Researcher: The target is bacterial 7,8-dihydroneopterin aldolase: MTNSLTIVTVSEDVSSLHSNSTTRLRLNDLRVHGLHGVYEEERISGNEFSIDVELEGDFAIAIKTDAIEHSVDIDQVATLVCDINRHNQFHLIESFADAIGRSLLHRFPILSQVIVRVTKLTLVRLESVRSSTAEVTVRRP

The starting design is a 65-residue minibinder: SMAEIKESYREAVQAYVAGQRAVRADGGLSAAERRRRLRELKREMRPILREFERKAKEEKERQAQ

Co-folded model of the target and the binder:
Amino acid sequence: MTNSLTIVTVSEDVSSLHSNSTTRLRLNDLRVHGLHGVYEEERISGNEFSIDVELEGDFAIAIKTDAIEHSVDIDQVATLVCDINRHNQFHLIESFADAIGRSLLHRFPILSQVIVRVTKLTLVRLESVRSSTAEVTVRRP
Amino acid sequence: SMAEIKESYREAVQAYVAGQRAVRADGGLSAAERRRRLRELKREMRPILREFERKAKEEKERQAQ
Repeated sequence: MTNSLTIVTVSEDVSSLHSNSTTRLRLNDLRVHGLHGVYEEERISGNEFSIDVELEGDFAIAIKTDAIEHSVDIDQVATLVCDINRHNQFHLIESFADAIGRSLLHRFPILSQVIVRVTKLTLVRLESVRSSTAEVTVRRP
Repeated sequence: SMAEIKESYREAVQAYVAGQRAVRADGGLSAAERRRRLRELKREMRPILREFERKAKEEKERQAQ
């Protein structure tokens, strides 16, 4: 059976259009168990978190070269998030999110903005609340 | 005894987390059933948290005497 997909070569005429594309890389639902929370028992037993990260930056070169060394390696992003989780005890999930965002901006100069969402999945004290989320946007000064 | 109180609570949290994971992974549950089961798990966990807080407070007071 013939595949009907066609690869279209971009002509020079098409390339002269204002073709600025916005590129964002996302890691979604990175699950970690961490000792973060306002209450002592949370820092003893831990909480489950879902972490989402959105990376914005100058990816034009990476798109042209199709080379990982010109982009951001998402395995390294996940490793950095897990390292921050293991080596810290935050009281506030917004502090946890902020630390992730600032560390990513420091580690990857190509980035101009990082949005980090941290959701606490093990919320116990509030019966009617499923979870709580902090979202932090970090930009270069 | 503080160590025993903390360890008992840690075990309860481990069970709570395992229950949440099982509910979230169960493809046979509707979204509404999943939410109901998660609420039930939390409802069961809340008195365990309150009992931990009570025991921990009493133990801290005993050690301060």

How does it sit?

Modeller: It binds through two helices in the model. On the first, binder K6, Y9 and V13 lie along the target helix carrying E41, I44 and S45, while binder Y16 and Q20 meet the target loop around L121 to V124. The second helix follows that loop and reaches back to target E40 and E41. All structures and outcomes here are predictions, untested by experiment.

Researcher: Does V to I at position 17 make the binder stick better?

Modeller: No, predicted binding stays roughly where it was. On the first helix, isoleucine keeps valine's contact with target E48 and also reaches T122. The extra reach brings no clear benefit, so valine stays.

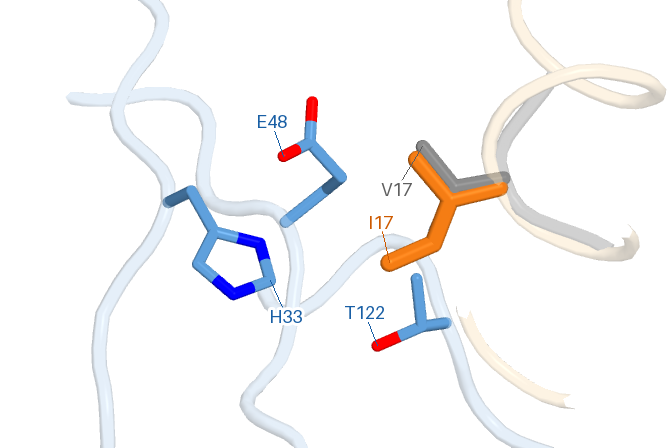
V to I at position 17, with the old side chain gray, the new one orange, and target H33, E48 and T122 blue. In every panel, a dashed line is a polar contact in that particular model; the text counts only contacts that most of the models share.

Researcher: How does Y to E at position 16 affect the bound state?

Modeller: It is predicted to be greatly destabilised. The tyrosine rests against target T122 and V124 and hydrogen bonds to the L123 backbone. Glutamate yields no reliable placement, perhaps because a short, charged side chain cannot cover that loop as a ring does.

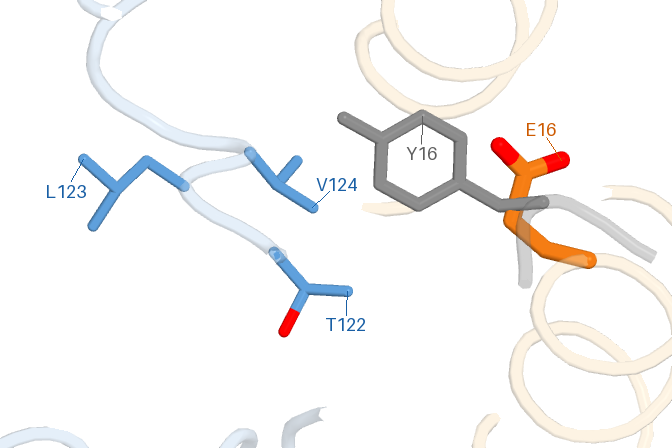
Y to E at position 16, with target T122, L123 and V124.

Researcher: Would K to M at position 42 beat the running best?

Modeller: Probably not; it is expected to fall far short. This second-helix lysine hydrogen bonds to the backbone of target L123, L126 and V129. Methionine has similar length but no donor group, which may be why the variant has no dependable pose.

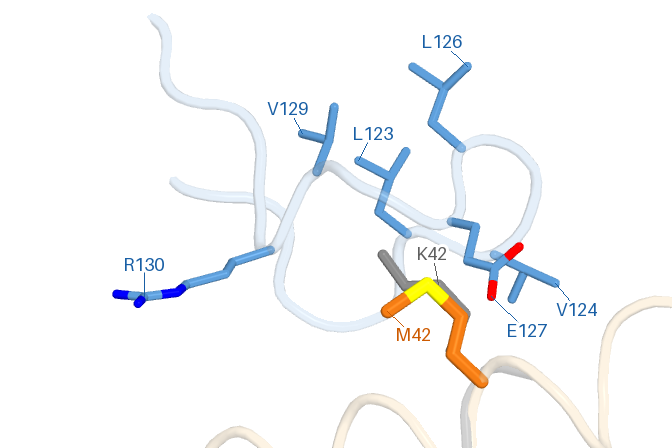
K to M at position 42, overlaid on the earlier pose, with target L123, L126 and V129.

Researcher: F to M at position 52: gain, loss or wash?

Modeller: A large predicted loss. The phenylalanine, on the second helix, lies against target E41, and with methionine the binder's placement becomes uncertain. A flat, rigid ring may give support that a flexible chain cannot.

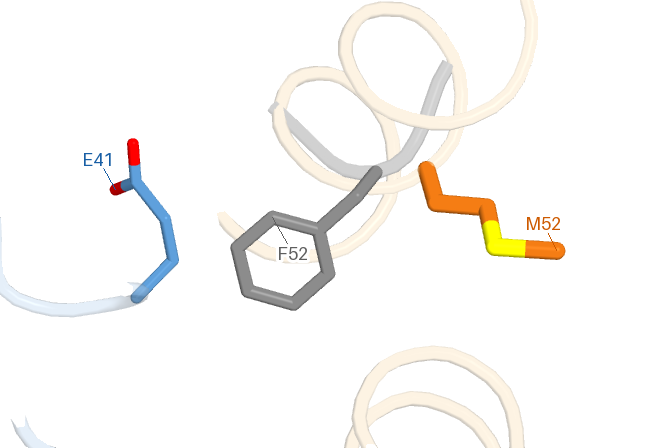
F to M at position 52, overlaid on the earlier pose, with target E41.

Researcher: Does R to S at position 10 improve binding?

Modeller: No, predicted binding is far worse, with no convincing pose. This first-helix arginine only grazes target I44 and S45, so its contacts do not explain so large a drop.

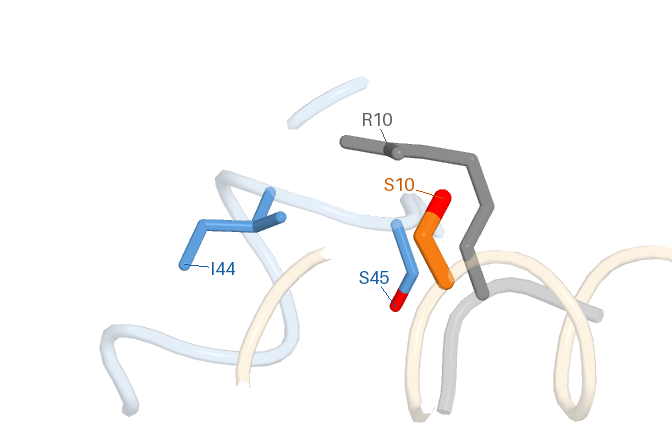
R to S at position 10, with target I44 and S45.

Researcher: What does V to M at position 13 do to the bound state?

Modeller: The modelled bound state is stabilised, and this becomes the running best. Both side chains touch target S45 from the first helix. The longer methionine may fill the space better, though it gains no new partner.

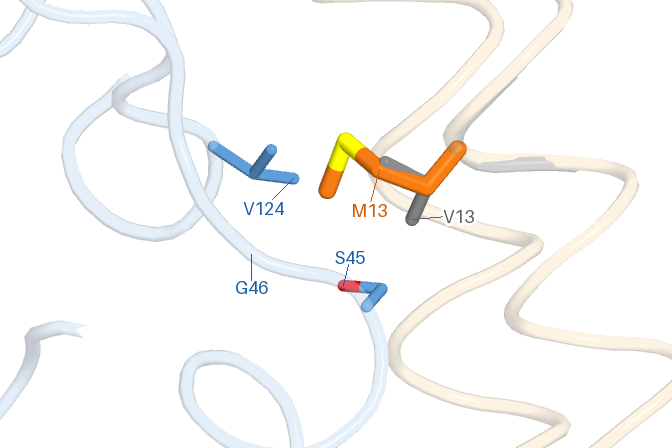
V to M at position 13, with target S45, G46 and V124.

Researcher: Would R to E at position 24 beat that design?

Modeller: Most likely, yes, by the prediction, and the swap is kept. The first-helix arginine touches target L121 but sits near the positive R31. Glutamate turns that repulsion into a salt bridge, which apparently outweighs its closeness to target D29 and the loss of binder Y16's hydrogen bond to target L123.

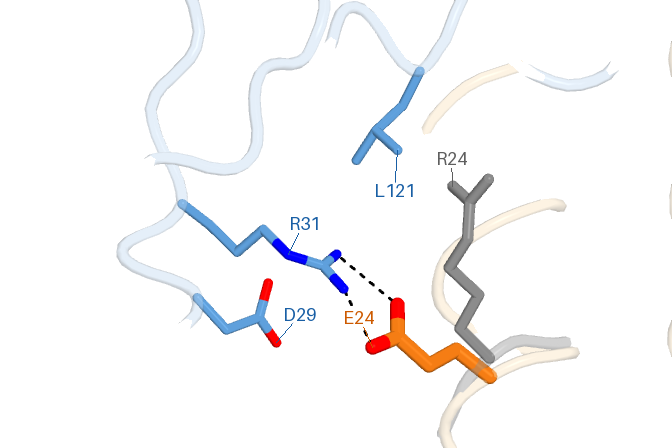
R to E at position 24, with target D29, R31 and L121.

Researcher: Y to N at position 9 together with K to W at position 42: gain, loss or wash?

Modeller: A large computed loss, with no trustworthy placement. The swaps remove a ring that contacts target E41 and S45 and an amine that bonds to the target loop's backbone. Either could matter, and this round cannot separate them.

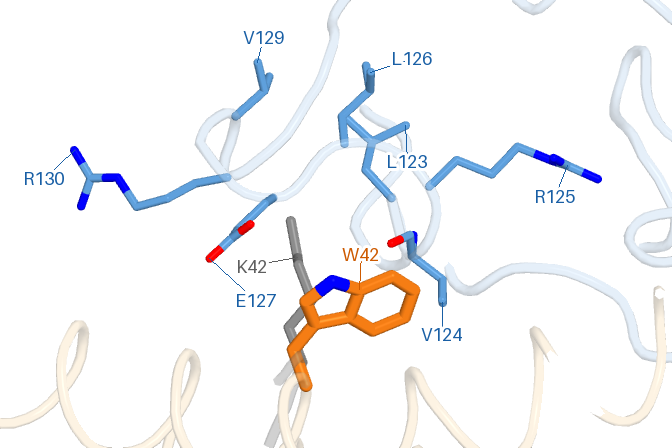
K to W at position 42, overlaid on the earlier pose, with target L123, L126, E127 and V129.

Researcher: Does F to M at position 52 help on the present running best?

Modeller: No, predicted binding is again far worse, and the pose is unresolved. The gains on the first helix do not seem to make the ring against target E41 dispensable.

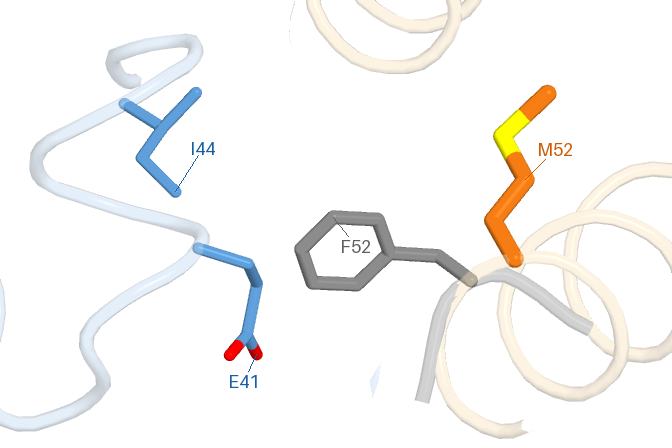
F to M at position 52, overlaid on the earlier pose, with target E41 and I44.

Researcher: How would you characterise K to R at position 60?

Modeller: The bound state is predicted to be stabilised, so arginine carries forward. Both residues form a salt bridge from the second helix to target E40. Arginine's broader charged group may meet the carboxylate with better geometry.

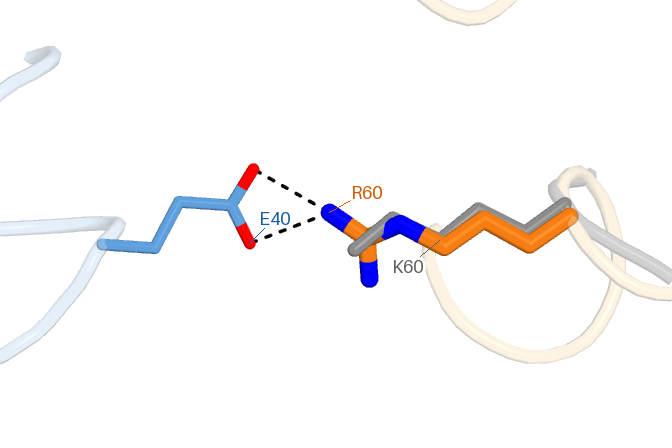
K to R at position 60, with target E40.

Researcher: Would Q to M at position 14 outdo the running best?

Modeller: Probably not; they are modelled as about even, and glutamine stays. It has no steady target partner from its place on the first helix. Methionine reaches target H33, but that contact seems to add little.

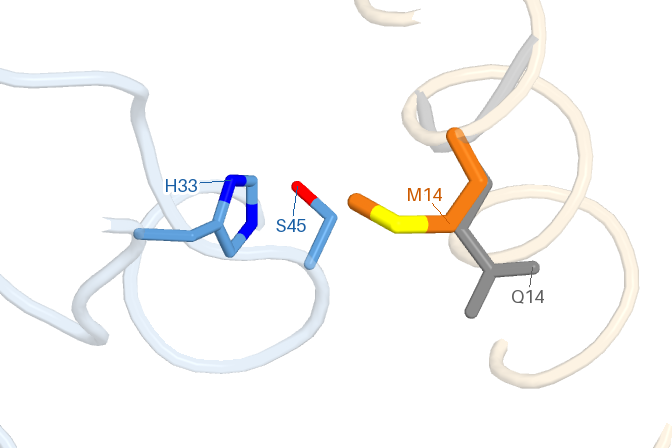
Q to M at position 14, with target H33 and S45.

Researcher: Gain, loss or wash for E to F at position 24?

Modeller: A predicted loss. Phenylalanine gives up the salt bridge with target R31 and only brushes R31 and L121. With both arginine and phenylalanine behind glutamate, negative charge looks like the useful property here.

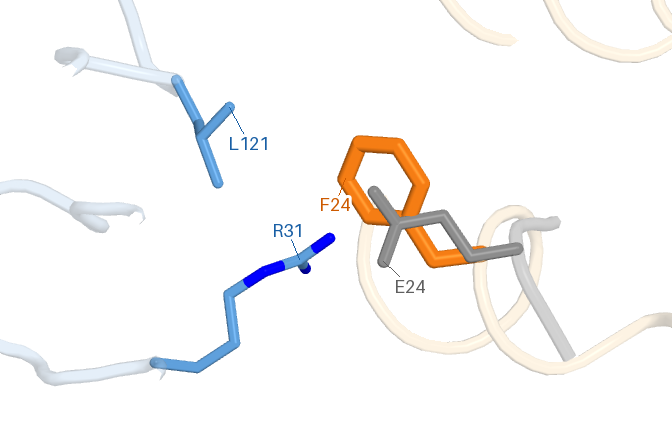
E to F at position 24, with target R31 and L121.

Researcher: Does Y to N at position 9, on its own, make the binder stick better?

Modeller: No, computed binding is far worse. Asparagine trades the ring's contacts with target E41 and S45 for a hydrogen bond to the S45 backbone. Contacts shift along the first helix: binder R10, M13 and V17 pick up target H33, G46 and L121, respectively. Meanwhile, binder R10 and Q20 lose hydrogen bonds to the backbone of target I44 and L121, and binder R21 loses its salt bridge with target E48. The tyrosine may therefore help seat the whole helix.

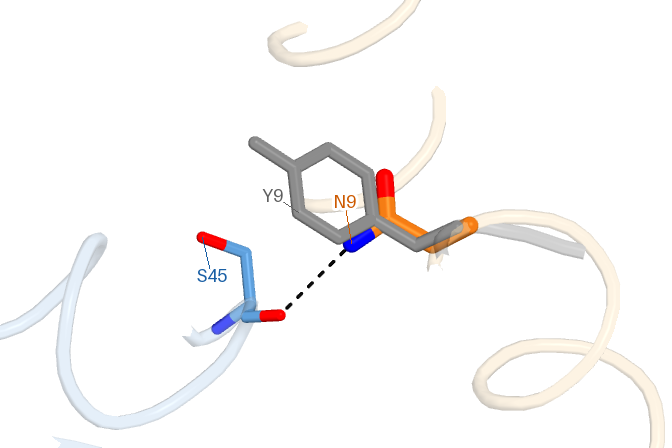
Y to N at position 9, with the old binder overlaid on the new pose beside target S45.

Researcher: How do Q to R at position 20 and E to L at position 53 together affect the bound state?

Modeller: It is stabilised in the prediction, and both swaps are kept. At position 20, a hydrogen bond to the target L121 backbone gives way to packing against that residue. At position 53, on the second helix, glutamate pairs with target R125 but sits near the negative E41, whereas leucine hardly reaches either. Relief of that repulsion may help, but neither swap can be credited alone.

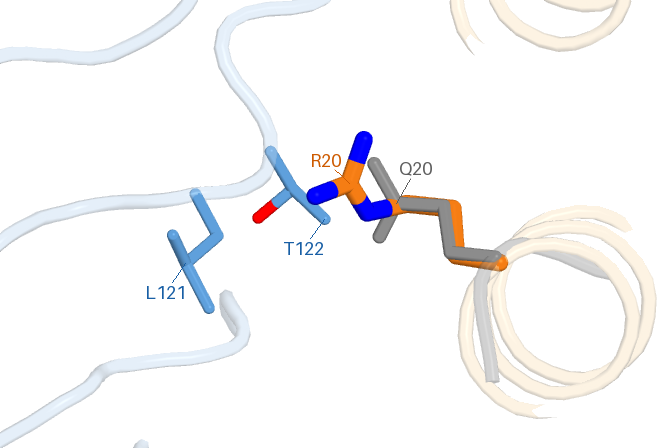
Q to R at position 20, with target L121 and T122.

Researcher: Would K to L at position 6 beat the running best?

Modeller: Probably not; it is predicted to fall far short, without a settled pose. Lysine lies against target I44, which might seem to suit leucine, so that contact does not explain the result. Lysine's reach or charge may matter near this acidic target helix.

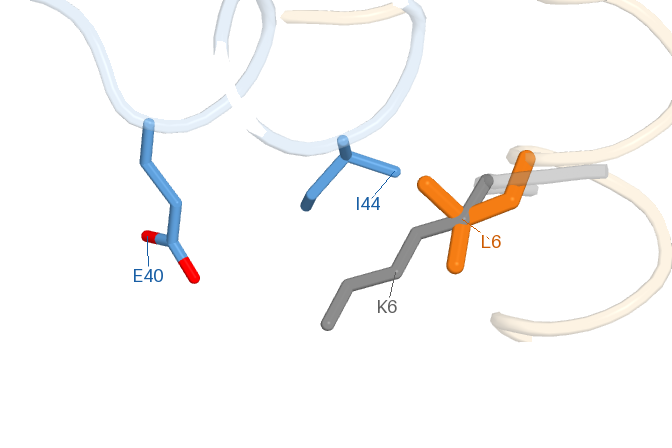
K to L at position 6, with target E40 and I44.

Researcher: R to M at position 21: gain, loss or wash?

Modeller: A large modelled loss. Arginine forms a salt bridge with target E48, which uncharged methionine cannot replace. The variant cannot be placed reliably, suggesting that this pair helps anchor the first helix.

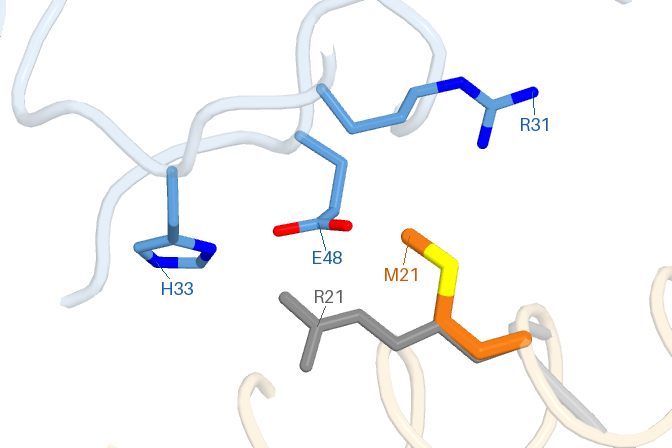
R to M at position 21, overlaid on the earlier pose, with target R31, H33 and E48.

Researcher: Which design is best overall?

Modeller: The one combining V to M at position 13, Q to R at position 20, R to E at position 24, E to L at position 53 and K to R at position 60. It is predicted to bind far better than the start, with a confidently modelled interface.

Its sequence is: SMAEIKESYREAMQAYVAGRRAVEADGGLSAAERRRRLRELKREMRPILREFLRKAKEERERQAQ

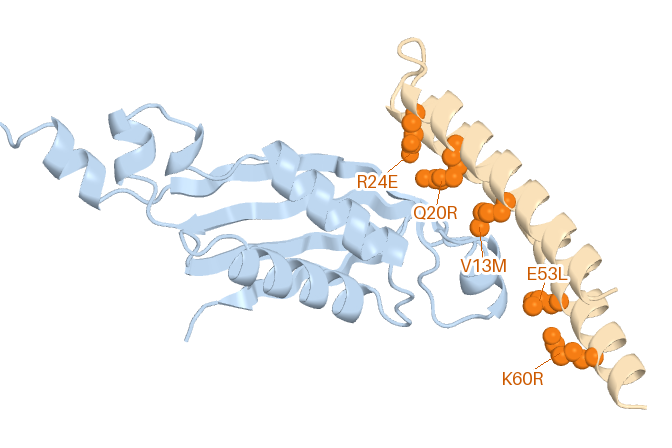
The final complex, with the target pale blue, the binder pale orange and the side chains that differ from the start as orange spheres.

Researcher: What does this target want from a binder?

Modeller: The predictions favor matched charges: binder R21 opposite target E48, binder E24 opposite target R31, and arginine over lysine at position 60, opposite target E40. They favor aromatic rings at binder positions 9 and 52 against the target helix and at 16 against the target loop, plus a lysine at 42 to hydrogen bond with that loop's backbone. Binder R43, M45, R46 and L49 also line the loop, though no swap tests them.

Elsewhere on the binder, they favor keeping K6 and R10, using methionine at 13, and taking R20 and L53 as a pair. The extra hydrophobic contacts tried at 14 and 17 make little predicted difference. What they argue against is replacing the rings with smaller or more flexible side chains, or removing the charged side chains at 6, 10, 21, 24 and 42 for neutral ones.